# Reading a Binding Surface: A Nanobody on Ribonuclease HII

What does this site ask of a binder? The target is ribonuclease HII from *Caldicellulosiruptor bescii*, an enzyme that cuts RNA within RNA–DNA hybrids. The surface in question mixes two characters. Target residues F70, I74, Y80, M84 and V89 offer greasy or aromatic contact, while D86, K111, R157, E161, K165 and E193 bring charge. A binder must cover the first group without leaving the second poorly matched.

Every structure and every outcome here is computed, not measured, so each statement about binding is a prediction.

Target: MRLSEDENYFEIEEKLLNEGYRFICGVDEAGRGPLAGPVFAAAVVMDRKRIIEGVRDSKKLTPKKREKLFEEIIKESIAYSVAMVDSKVIDEININNATFLAMKNAIENLKIEPDIVLVDGYKIPNLGFNQRAIIKGDRKSYSIACASILAKVSRDRYIVEISSKYPLYKFEKHKGYGTKEHIEILQKYGPCEIHRISFLKNILSL

The binder is a nanobody, a single antibody domain that reaches its target mainly through three loops, CDR1 to CDR3. Residues are numbered sequentially along each chain, not by an antibody scheme.

Starting nanobody: QVQLVESGGGLVQVGGSLRLSCVVSGSTDFIIQAGWYRQAPGKRREMVADINIPPDYEYAGSVKGRFTISRDNAKKTSYLQMNNVKPEDTGVYYCRLMTNGRYWGQGTQVTVSS

In silico complex, binder last:
Amino acid sequence: MRLSEDENYFEIEEKLLNEGYRFICGVDEAGRGPLAGPVFAAAVVMDRKRIIEGVRDSKKLTPKKREKLFEEIIKESIAYSVAMVDSKVIDEININNATFLAMKNAIENLKIEPDIVLVDGYKIPNLGFNQRAIIKGDRKSYSIACASILAKVSRDRYIVEISSKYPLYKFEKHKGYGTKEHIEILQKYGPCEIHRISFLKNILSL
Amino acid sequence: QVQLVESGGGLVQVGGSLRLSCVVSGSTDFIIQAGWYRQAPGKRREMVADINIPPDYEYAGSVKGRFTISRDNAKKTSYLQMNNVKPEDTGVYYCRLMTNGRYWGQGTQVTVSS
Repeated sequence: MRLSEDENYFEIEEKLLNEGYRFICGVDEAGRGPLAGPVFAAAVVMDRKRIIEGVRDSKKLTPKKREKLFEEIIKESIAYSVAMVDSKVIDEININNATFLAMKNAIENLKIEPDIVLVDGYKIPNLGFNQRAIIKGDRKSYSIACASILAKVSRDRYIVEISSKYPLYKFEKHKGYGTKEHIEILQKYGPCEIHRISFLKNILSL
Repeated sequence: QVQLVESGGGLVQVGGSLRLSCVVSGSTDFIIQAGWYRQAPGKRREMVADINIPPDYEYAGSVKGRFTISRDNAKKTSYLQMNNVKPEDTGVYYCRLMTNGRYWGQGTQVTVSS
């Protein structure tokens, strides 16, 4: 019998614990799609003794719920780390490689060594830890879902913080995503320092 | 290239204060994590203080209440304010920053004298 995602999204972690793994790290990114700003990644090792309720794909949560869960995840985690890769590096090495770099930096900065890393999507090249890539991992893994919230909230906070340096673009509203308003400003005034120039060829050629 | 430059080290008397600075140069606009580590002669490098987003602060037990870490992204700088210093605080202090990557400074000497 297949269990619903809501009833059993800790199943992967339970299986790994039964296999003898102790420090299970979830890794996810935020901000692959925006036209501006960095891509973020978070790595987190959660305590098996305390499961936080309501942890889900971060994009389905309200901002208020995400902020509350963010604080709970940090409090209950054994270890966590957040990393980013800025738009200049994204332009140099592309978004896929920038995302892997952010994830690798987050994992390698953990204050404990994970026994296994659960990665949302695809395996991270040249990682010195056991890893398992899980397609749609934020819906299937509790650990990845926690990482998803950490990455999303951290990126949103970063974007709001720097938005005052670039008030014309109103980054606090759209977080750098290609909304109609954002694209219109880009076409009229051009990009600023945090724009991903490699993402803008079609938009600016119009 | 990204380069970290520590400053503010030197000689300080027991019970005094010292402020270390770590300035990042190169192509980065934001310090996401800052840390200060120290190494006394013959000992392992140890974490002294750390700050991460959201801010989340961590201090070694031996410096808690006496040292304060901060960062100023407008100046691309991390600070360690050292108050009420003790002889055991003597060592080389290394700045560690996370931006687009993880970077270490070359270290600055702090010597606490009576």

The starting design is the first incumbent. Each design below is compared with the incumbent of its moment.

## 1. R102→L

R102 is a positively charged residue in CDR3. Is the R102→L variant a stronger binder?

Prediction: No, it's a weaker binder, and the starting design remains the incumbent. The mutation swaps a charged side chain for a greasy one, but neither version can be placed reliably on the target, so the contacts offer no explanation.

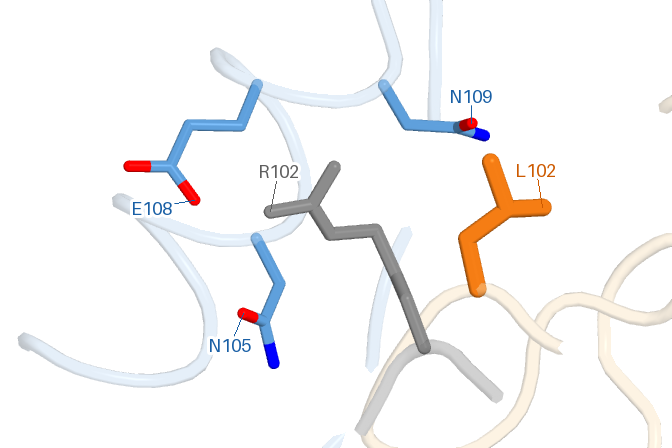
R102→L in close-up, with the old side chain in gray, the new one in orange and target residues N105, E108 and N109 in blue. Here and below, any dashes link polar atoms that lie close in one sampled model; some don't hold up in repeat predictions, and the text doesn't count them.

## 2. F30→E + R96→Y + R102→Y

F30 is in CDR1; R96 and R102 are in CDR3. True or false: the F30→E + R96→Y + R102→Y variant binds the target less tightly than the incumbent does.

Prediction: True, it binds less tightly, and the incumbent stays. The set adds one acid and removes two bases, yet the models are again too uncertain to say what any of the three touches.

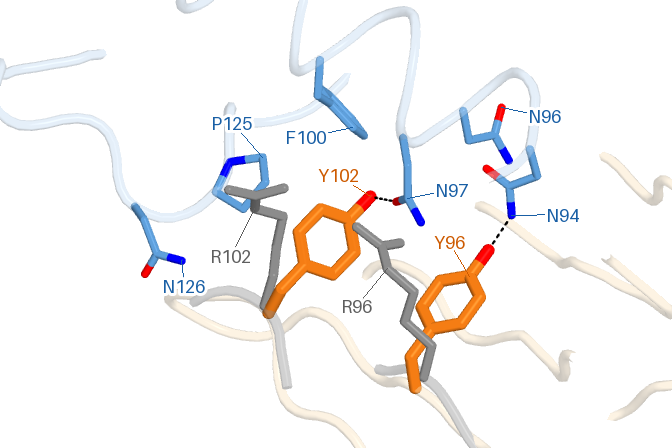
R96→Y and R102→Y near target residues N94, N96, N97, F100, P125 and N126, with the old binder laid onto the new pose.

## 3. F30→V + Q33→T + I53→N

F30 and Q33 belong to CDR1, I53 to CDR2. Is F30→V + Q33→T + I53→N likely to strengthen binding?

Prediction: No, it probably weakens it, so nothing is carried forward. Two side chains shrink and a greasy one turns polar, but without a trustworthy pose before or after, the cause stays open.

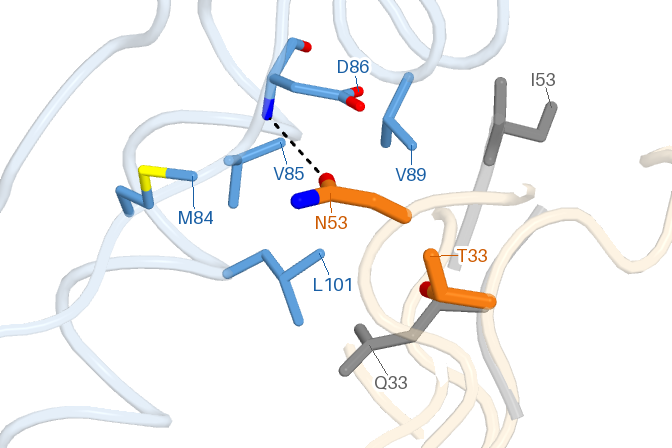
Q33→T and I53→N near target residues M84, V85, D86, V89 and L101, with the old binder laid onto the new pose.

## 4. D29→L + N52→I + R102→L

D29 is an acid in CDR1, N52 a polar residue in CDR2, and R102 the CDR3 base seen earlier. What's the binding verdict on D29→L + N52→I + R102→L?

Prediction: Favorable: much stronger binding. All three mutations carry forward into a new incumbent. The complex now has a dependable pose, in which L29 rests against the target's E193 and I52 against its Y80, while L102 makes no lasting contact. One likely factor is charge: an acid at 29 would sit near the acidic E193, and leucine would not. The mutations came together, so their shares are unknown, though R102→L alone was predicted to weaken the starting design.

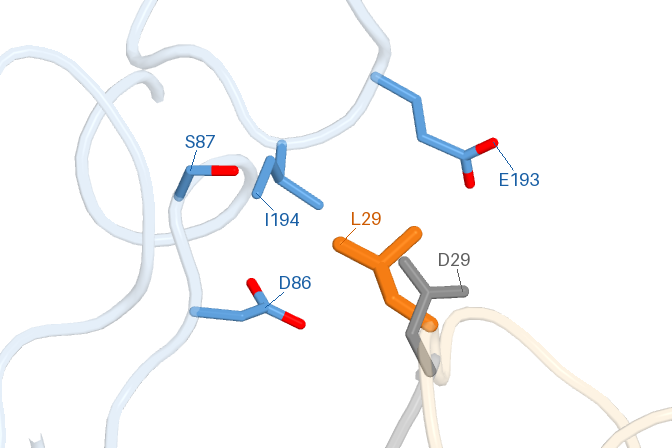
D29→L in close-up, with target residues D86, S87, E193 and I194.

## 5. I53→P + P54→N + G101→P

I53 and P54 are neighbors in CDR2; G101 is in CDR3. In the incumbent, is the I53→P + P54→N + G101→P variant a stronger binder?

Prediction: No, it's a far weaker binder, and the incumbent holds. Before the change, I53 lies against the target's S154, while P54 and G101 only graze R157 and N105. Afterward the pose is no longer reliable. Proline restricts a loop's backbone, which may be part of the trouble, but the three mutations cannot be separated.

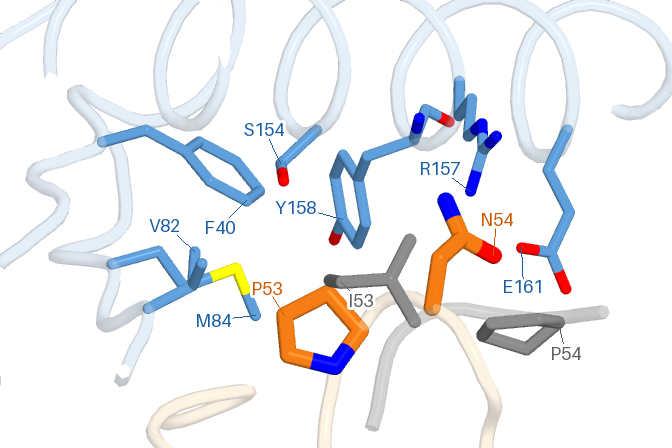
I53→P and P54→N in close-up, with target residues F40, V82, M84, S154, R157, Y158 and E161.

## 6. T99→Y

T99 is a small polar residue in CDR3, lightly touching the target's M84. True or false: the T99→Y variant binds the target less tightly than the incumbent does.

Prediction: False; it binds much more tightly, and T99→Y joins the incumbent. Y99 now covers M84 and D86 and hydrogen-bonds to D86. Elsewhere, F30 reaches K165 and P55 reaches R157. Tyrosine probably suits this spot because it pairs a broad aromatic ring with a polar hydroxyl.

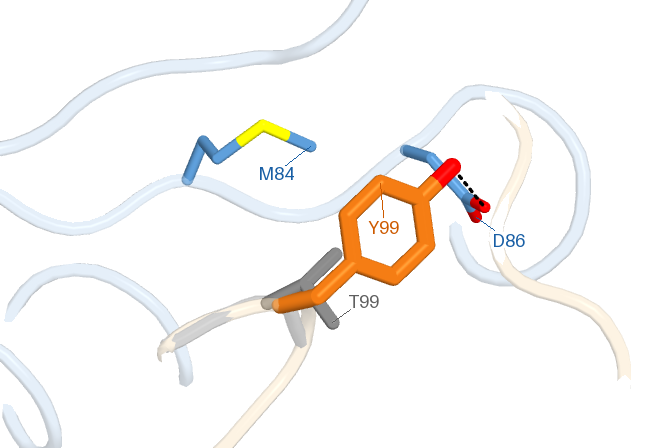
T99→Y in close-up, with target residues M84 and D86.

## 7. N100→L

N100 sits beside Y99 in CDR3. Is N100→L likely to strengthen binding?

Prediction: No, it probably weakens it severely, so N100 stays. The asparagine side chain hydrogen-bonds to both the side chain and the backbone of the target's D86, and it also lies against D86 and V89. Its own backbone bonds to that of M84. With leucine, the confident pose disappears. The likely reason is polarity: leucine's side chain cannot form hydrogen bonds.

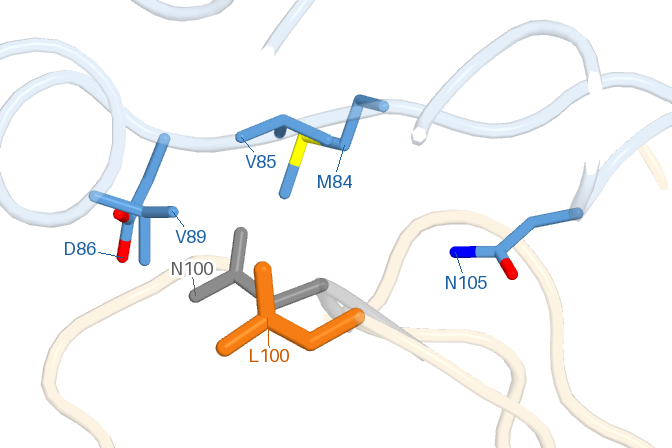
N100→L in close-up, with target residues M84, V85, D86, V89 and N105.

## 8. F30→D + D56→L + M98→L

F30 is in CDR1, D56 in CDR2 and M98 in CDR3. What's the binding verdict on F30→D + D56→L + M98→L?

Prediction: Unfavorable: far weaker binding, and the incumbent is unchanged. F30 gives up contact with the target's E161, I162 and K165 for a salt bridge to K165. D56 loses its salt bridge to R157, while L56 covers F70, I74 and Y80. L98 keeps N109 and adds A83 and N105. Placing an acid at 30, close to E161, may be costly, but the set does not isolate it.

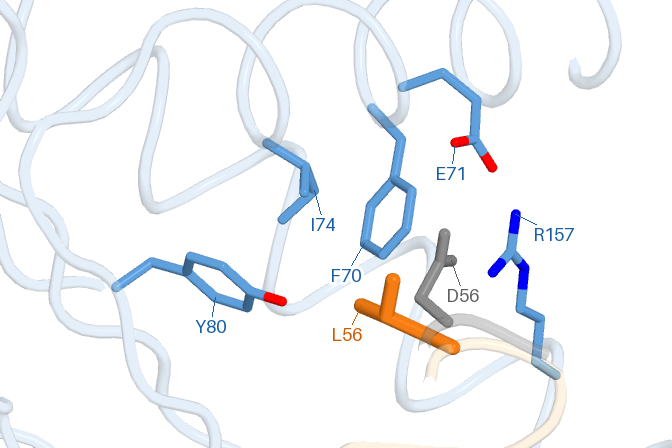
D56→L in close-up, with target residues F70, E71, I74, Y80 and R157.

## 9. I32→F + Q33→N + G101→P

I32 and Q33 are adjacent in CDR1; G101 is in CDR3. Is the I32→F + Q33→N + G101→P variant a stronger binder?

Prediction: No, it's a much weaker binder, and none of the set is kept. In the incumbent, I32 leans on the target's Y158, the Q33 side chain hydrogen-bonds to the backbone of V82, and G101 just meets N105. The variant has no reliable pose. Asparagine is shorter than glutamine and may not reach V82, though either of the other mutations could also be at fault.

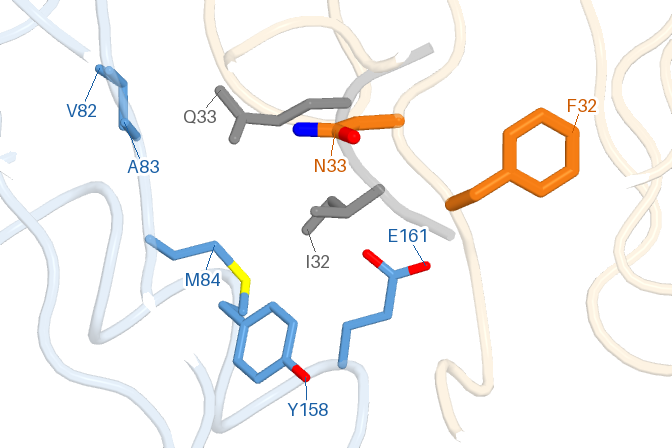
I32→F and Q33→N near target residues V82, A83, M84, Y158 and E161, with the variant laid onto the earlier design's pose.

## 10. F30→Y + P55→G + D56→L

F30 is in CDR1; P55 and D56 are in CDR2. True or false: the F30→Y + P55→G + D56→L variant binds the target less tightly than the incumbent does.

Prediction: False; it binds more tightly, and all three mutations carry forward. Y30 stays against the target's E161 and I162 and gains a hydrogen bond to E161, though it leaves K165. G55 has only a slight touch on R157. L56 trades a salt bridge with R157 for contact with F70, I74 and Y80, a greasy patch that plausibly favors leucine. L29 also gains D86 and I194. Credit belongs to the set.

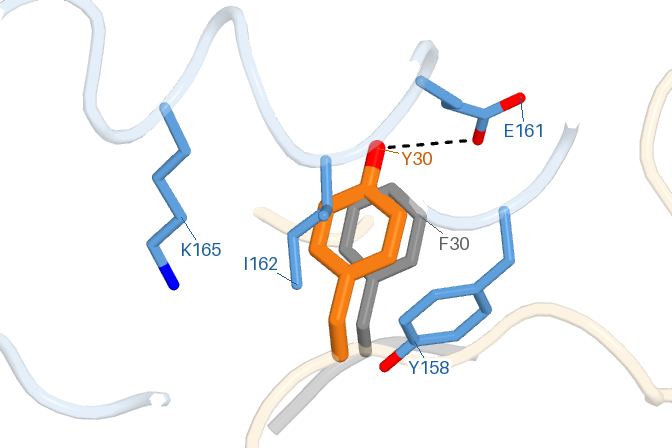
F30→Y in close-up, with target residues Y158, E161, I162 and K165.

## 11. P54→G

P54 is in CDR2, where it lies over the target's R157, Y158 and E161 while its backbone hydrogen-bonds to R157. Is P54→G likely to strengthen binding?

Prediction: No, it probably weakens it, so P54 remains. Glycine keeps the backbone hydrogen bond but loses the surrounding contact, and L29 lets go of D86 and I194. The simplest inference is size: glycine has no side chain to cover those three residues.

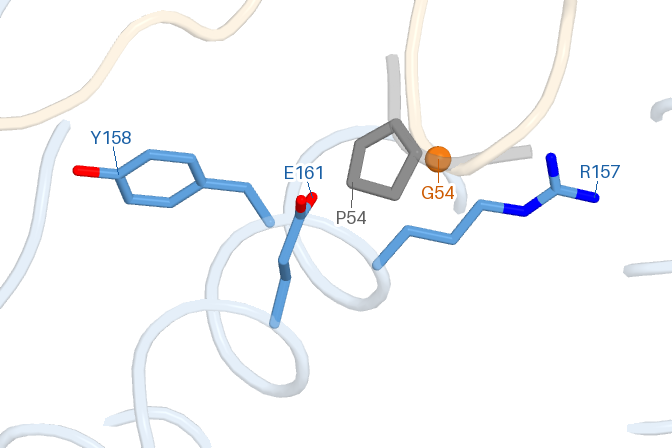
P54→G in close-up, with target residues R157, Y158 and E161.

## 12. I32→K + I52→F + G55→K

I32 is in CDR1; I52 and G55 are in CDR2. What's the binding verdict on I32→K + I52→F + G55→K?

Prediction: Unfavorable: far weaker binding, and the incumbent stands. Beforehand, I32 rests on the target's Y158, while I52 and G55 make only faint contact with Y80 and R157. Afterward no pose can be trusted. A lysine at 55 would bring positive charge toward the positive R157, one possible contributor among three.

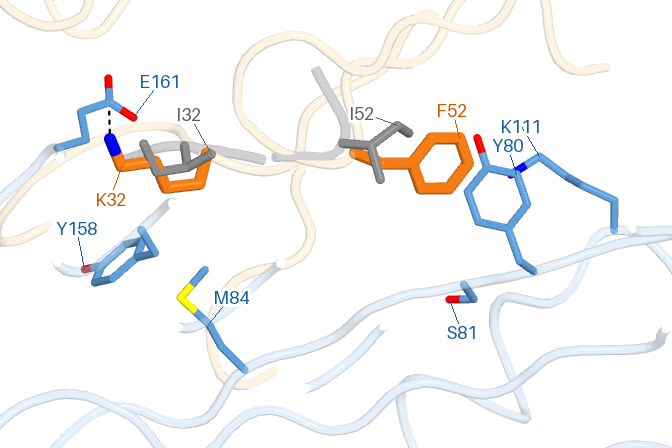
I32→K and I52→F in close-up, with target residues Y80, S81, M84, K111, Y158 and E161.

## 13. L56→E + Y99→K + L102→F

L56 is in CDR2; Y99 and L102 are in CDR3. Is the L56→E + Y99→K + L102→F variant a stronger binder?

Prediction: No, it's a far weaker binder, and the incumbent is kept. E56 gains a salt bridge to the target's R157 but loses Y80. K99 still touches M84 and D86 without the hydrogen bond to D86. F102 does better locally, meeting N105 and N109. L29 loses D86 and I194. Putting charge on the greasy patch around F70 may hurt, but the blame cannot be divided.

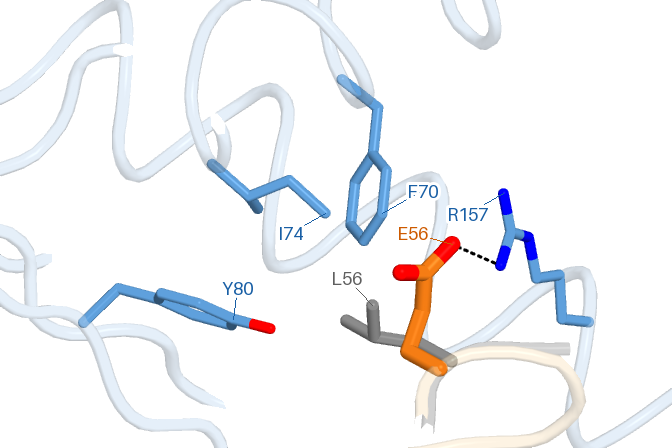
L56→E in close-up, with target residues F70, I74, Y80 and R157.

## 14. I32→R

I32 is the greasy CDR1 residue resting on the target's Y158. True or false: the I32→R variant binds the target less tightly than the incumbent does.

Prediction: True, it binds much less tightly, and I32 stays. R32 keeps Y158 and even adds a salt bridge to E161, while L29 loses I194 and Y30 loses I162. Arginine's larger, charged side chain may disturb its neighbors, but these contacts do not fully account for so large a drop.

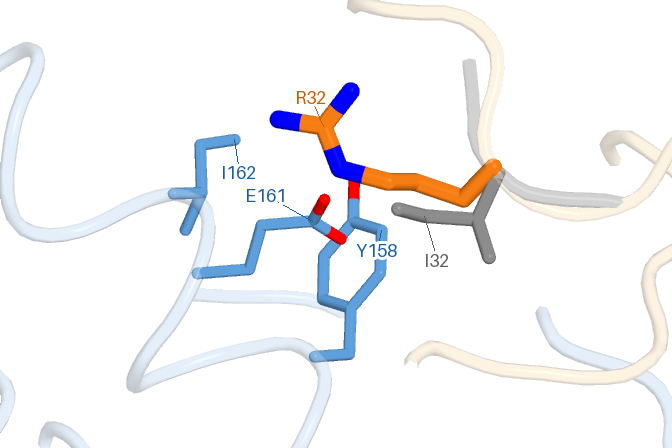
I32→R in close-up, with target residues Y158, E161 and I162.

## 15. G55→Q

G55 is in CDR2, at the edge of the target's R157. Is G55→Q likely to strengthen binding?

Prediction: No, probably neutral, and the incumbent keeps its glycine. Q55 meets R157 as lightly as G55 does. The longer, uncharged side chain apparently finds nothing new to hold.

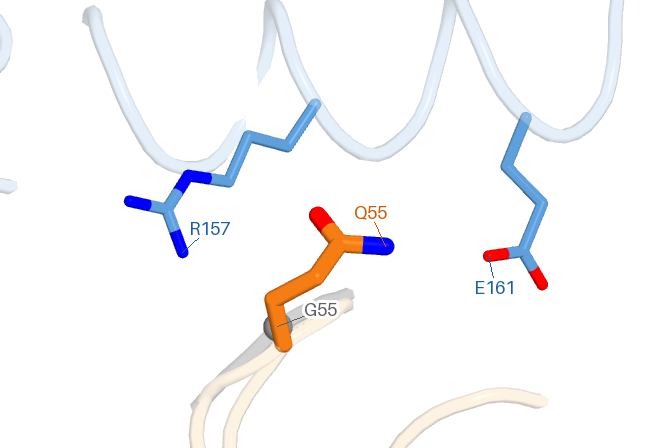
G55→Q in close-up, with target residues R157 and E161.

## 16. S27→D + L29→I + G55→S

S27 and L29 are in CDR1, G55 in CDR2. What's the binding verdict on S27→D + L29→I + G55→S?

Prediction: Indifferent: no real change, and the incumbent stays as it is. Residue 27 has no stable contact either way, and residue 55 still only skims the target's R157. I29 keeps D86, K88 and E193 but loses I194, while Y30 picks up K165. Leucine and isoleucine are alike in size and polarity, which fits the flat result.

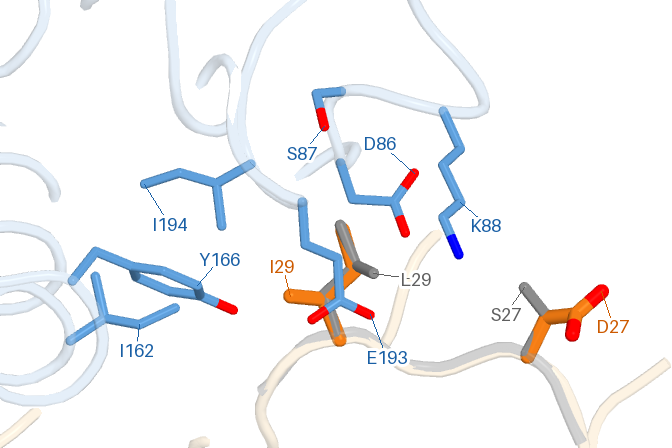
S27→D and L29→I in close-up, with target residues D86, S87, K88, I162, Y166, E193 and I194.

## 17. L29→Y + G55→E + L56→H

L29 is in CDR1; G55 and L56 are in CDR2. Is the L29→Y + G55→E + L56→H variant a stronger binder?

Prediction: No, it's a weaker binder, and the incumbent is unchanged. Y29 keeps all of leucine's contacts and adds hydrogen bonds to the target's S87, K165 and E193. E55 gains nothing firm on R157. H56 keeps I74 and hydrogen-bonds to Y80 but loses F70. Histidine is more polar than leucine and may suit that patch less well, though the three mutations are not separated.

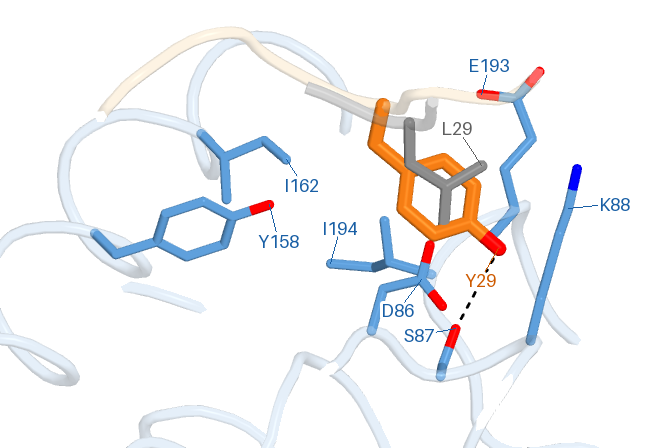
L29→Y in close-up, with target residues D86, S87, K88, Y158, I162, E193 and I194.

## The design that leads at the end

The overall best is the incumbent formed in design 10. It carries D29→L, F30→Y, N52→I, P55→G, D56→L, T99→Y and R102→L, and it is predicted to bind far more strongly than the starting nanobody.

Final nanobody: QVQLVESGGGLVQVGGSLRLSCVVSGSTLYIIQAGWYRQAPGKRREMVADIIIPGLYEYAGSVKGRFTISRDNAKKTSYLQMNNVKPEDTGVYYCRLMYNGLYWGQGTQVTVSS

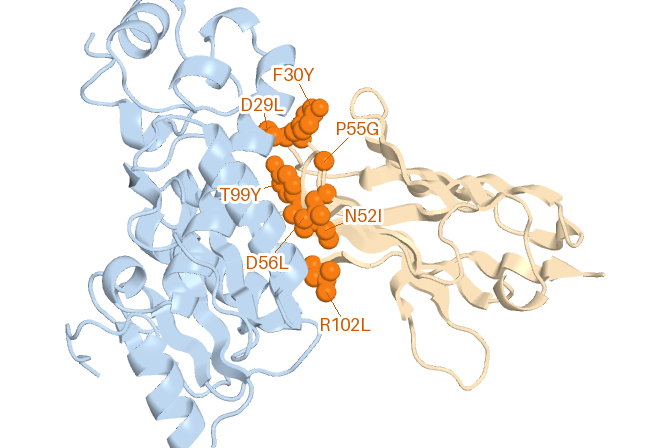
The whole final complex, with the target in pale blue, the binder in pale orange and the side chains that differ from the start as orange spheres.

## What does this target want from a binder?

The predictions favor a CDR3 that combines aromatic surface with precise polarity. The clearest evidence comes from single mutations: tyrosine at 99 serves the target's M84 and D86 far better than threonine, and asparagine at 100 is not replaceable by leucine. Nearby, R96 hydrogen-bonds to N109 and M98 covers A83 and N109.

CDR2 favors greasy side chains. I53 meets F70, S154 and R157, and L56 covers F70, I74 and Y80; polar or charged replacements at 56 appear only in weaker sets, so that lesson is tentative. Proline at 54 is better supported, since glycine alone weakens binding. Position 55 is tolerant: glutamine alone changes little. E58 adds a hydrogen bond to Y80 and a salt bridge to K111.

In CDR1, position 29 accepts leucine or isoleucine, Y30 pairs with E161 and I162, and Q33 reaches the backbone of V82. Isoleucine suits 32, where arginine alone is sharply worse despite its salt bridge.

What should be avoided? The predictions disfavor charge at 32 and the loss of N100's polar side chain. Proline at 101 occurs only in two sets that collapse, so caution there is reasonable but unproven. The broader lesson is that a new salt bridge does not guarantee a better predicted binder when it replaces a well-fitted greasy contact.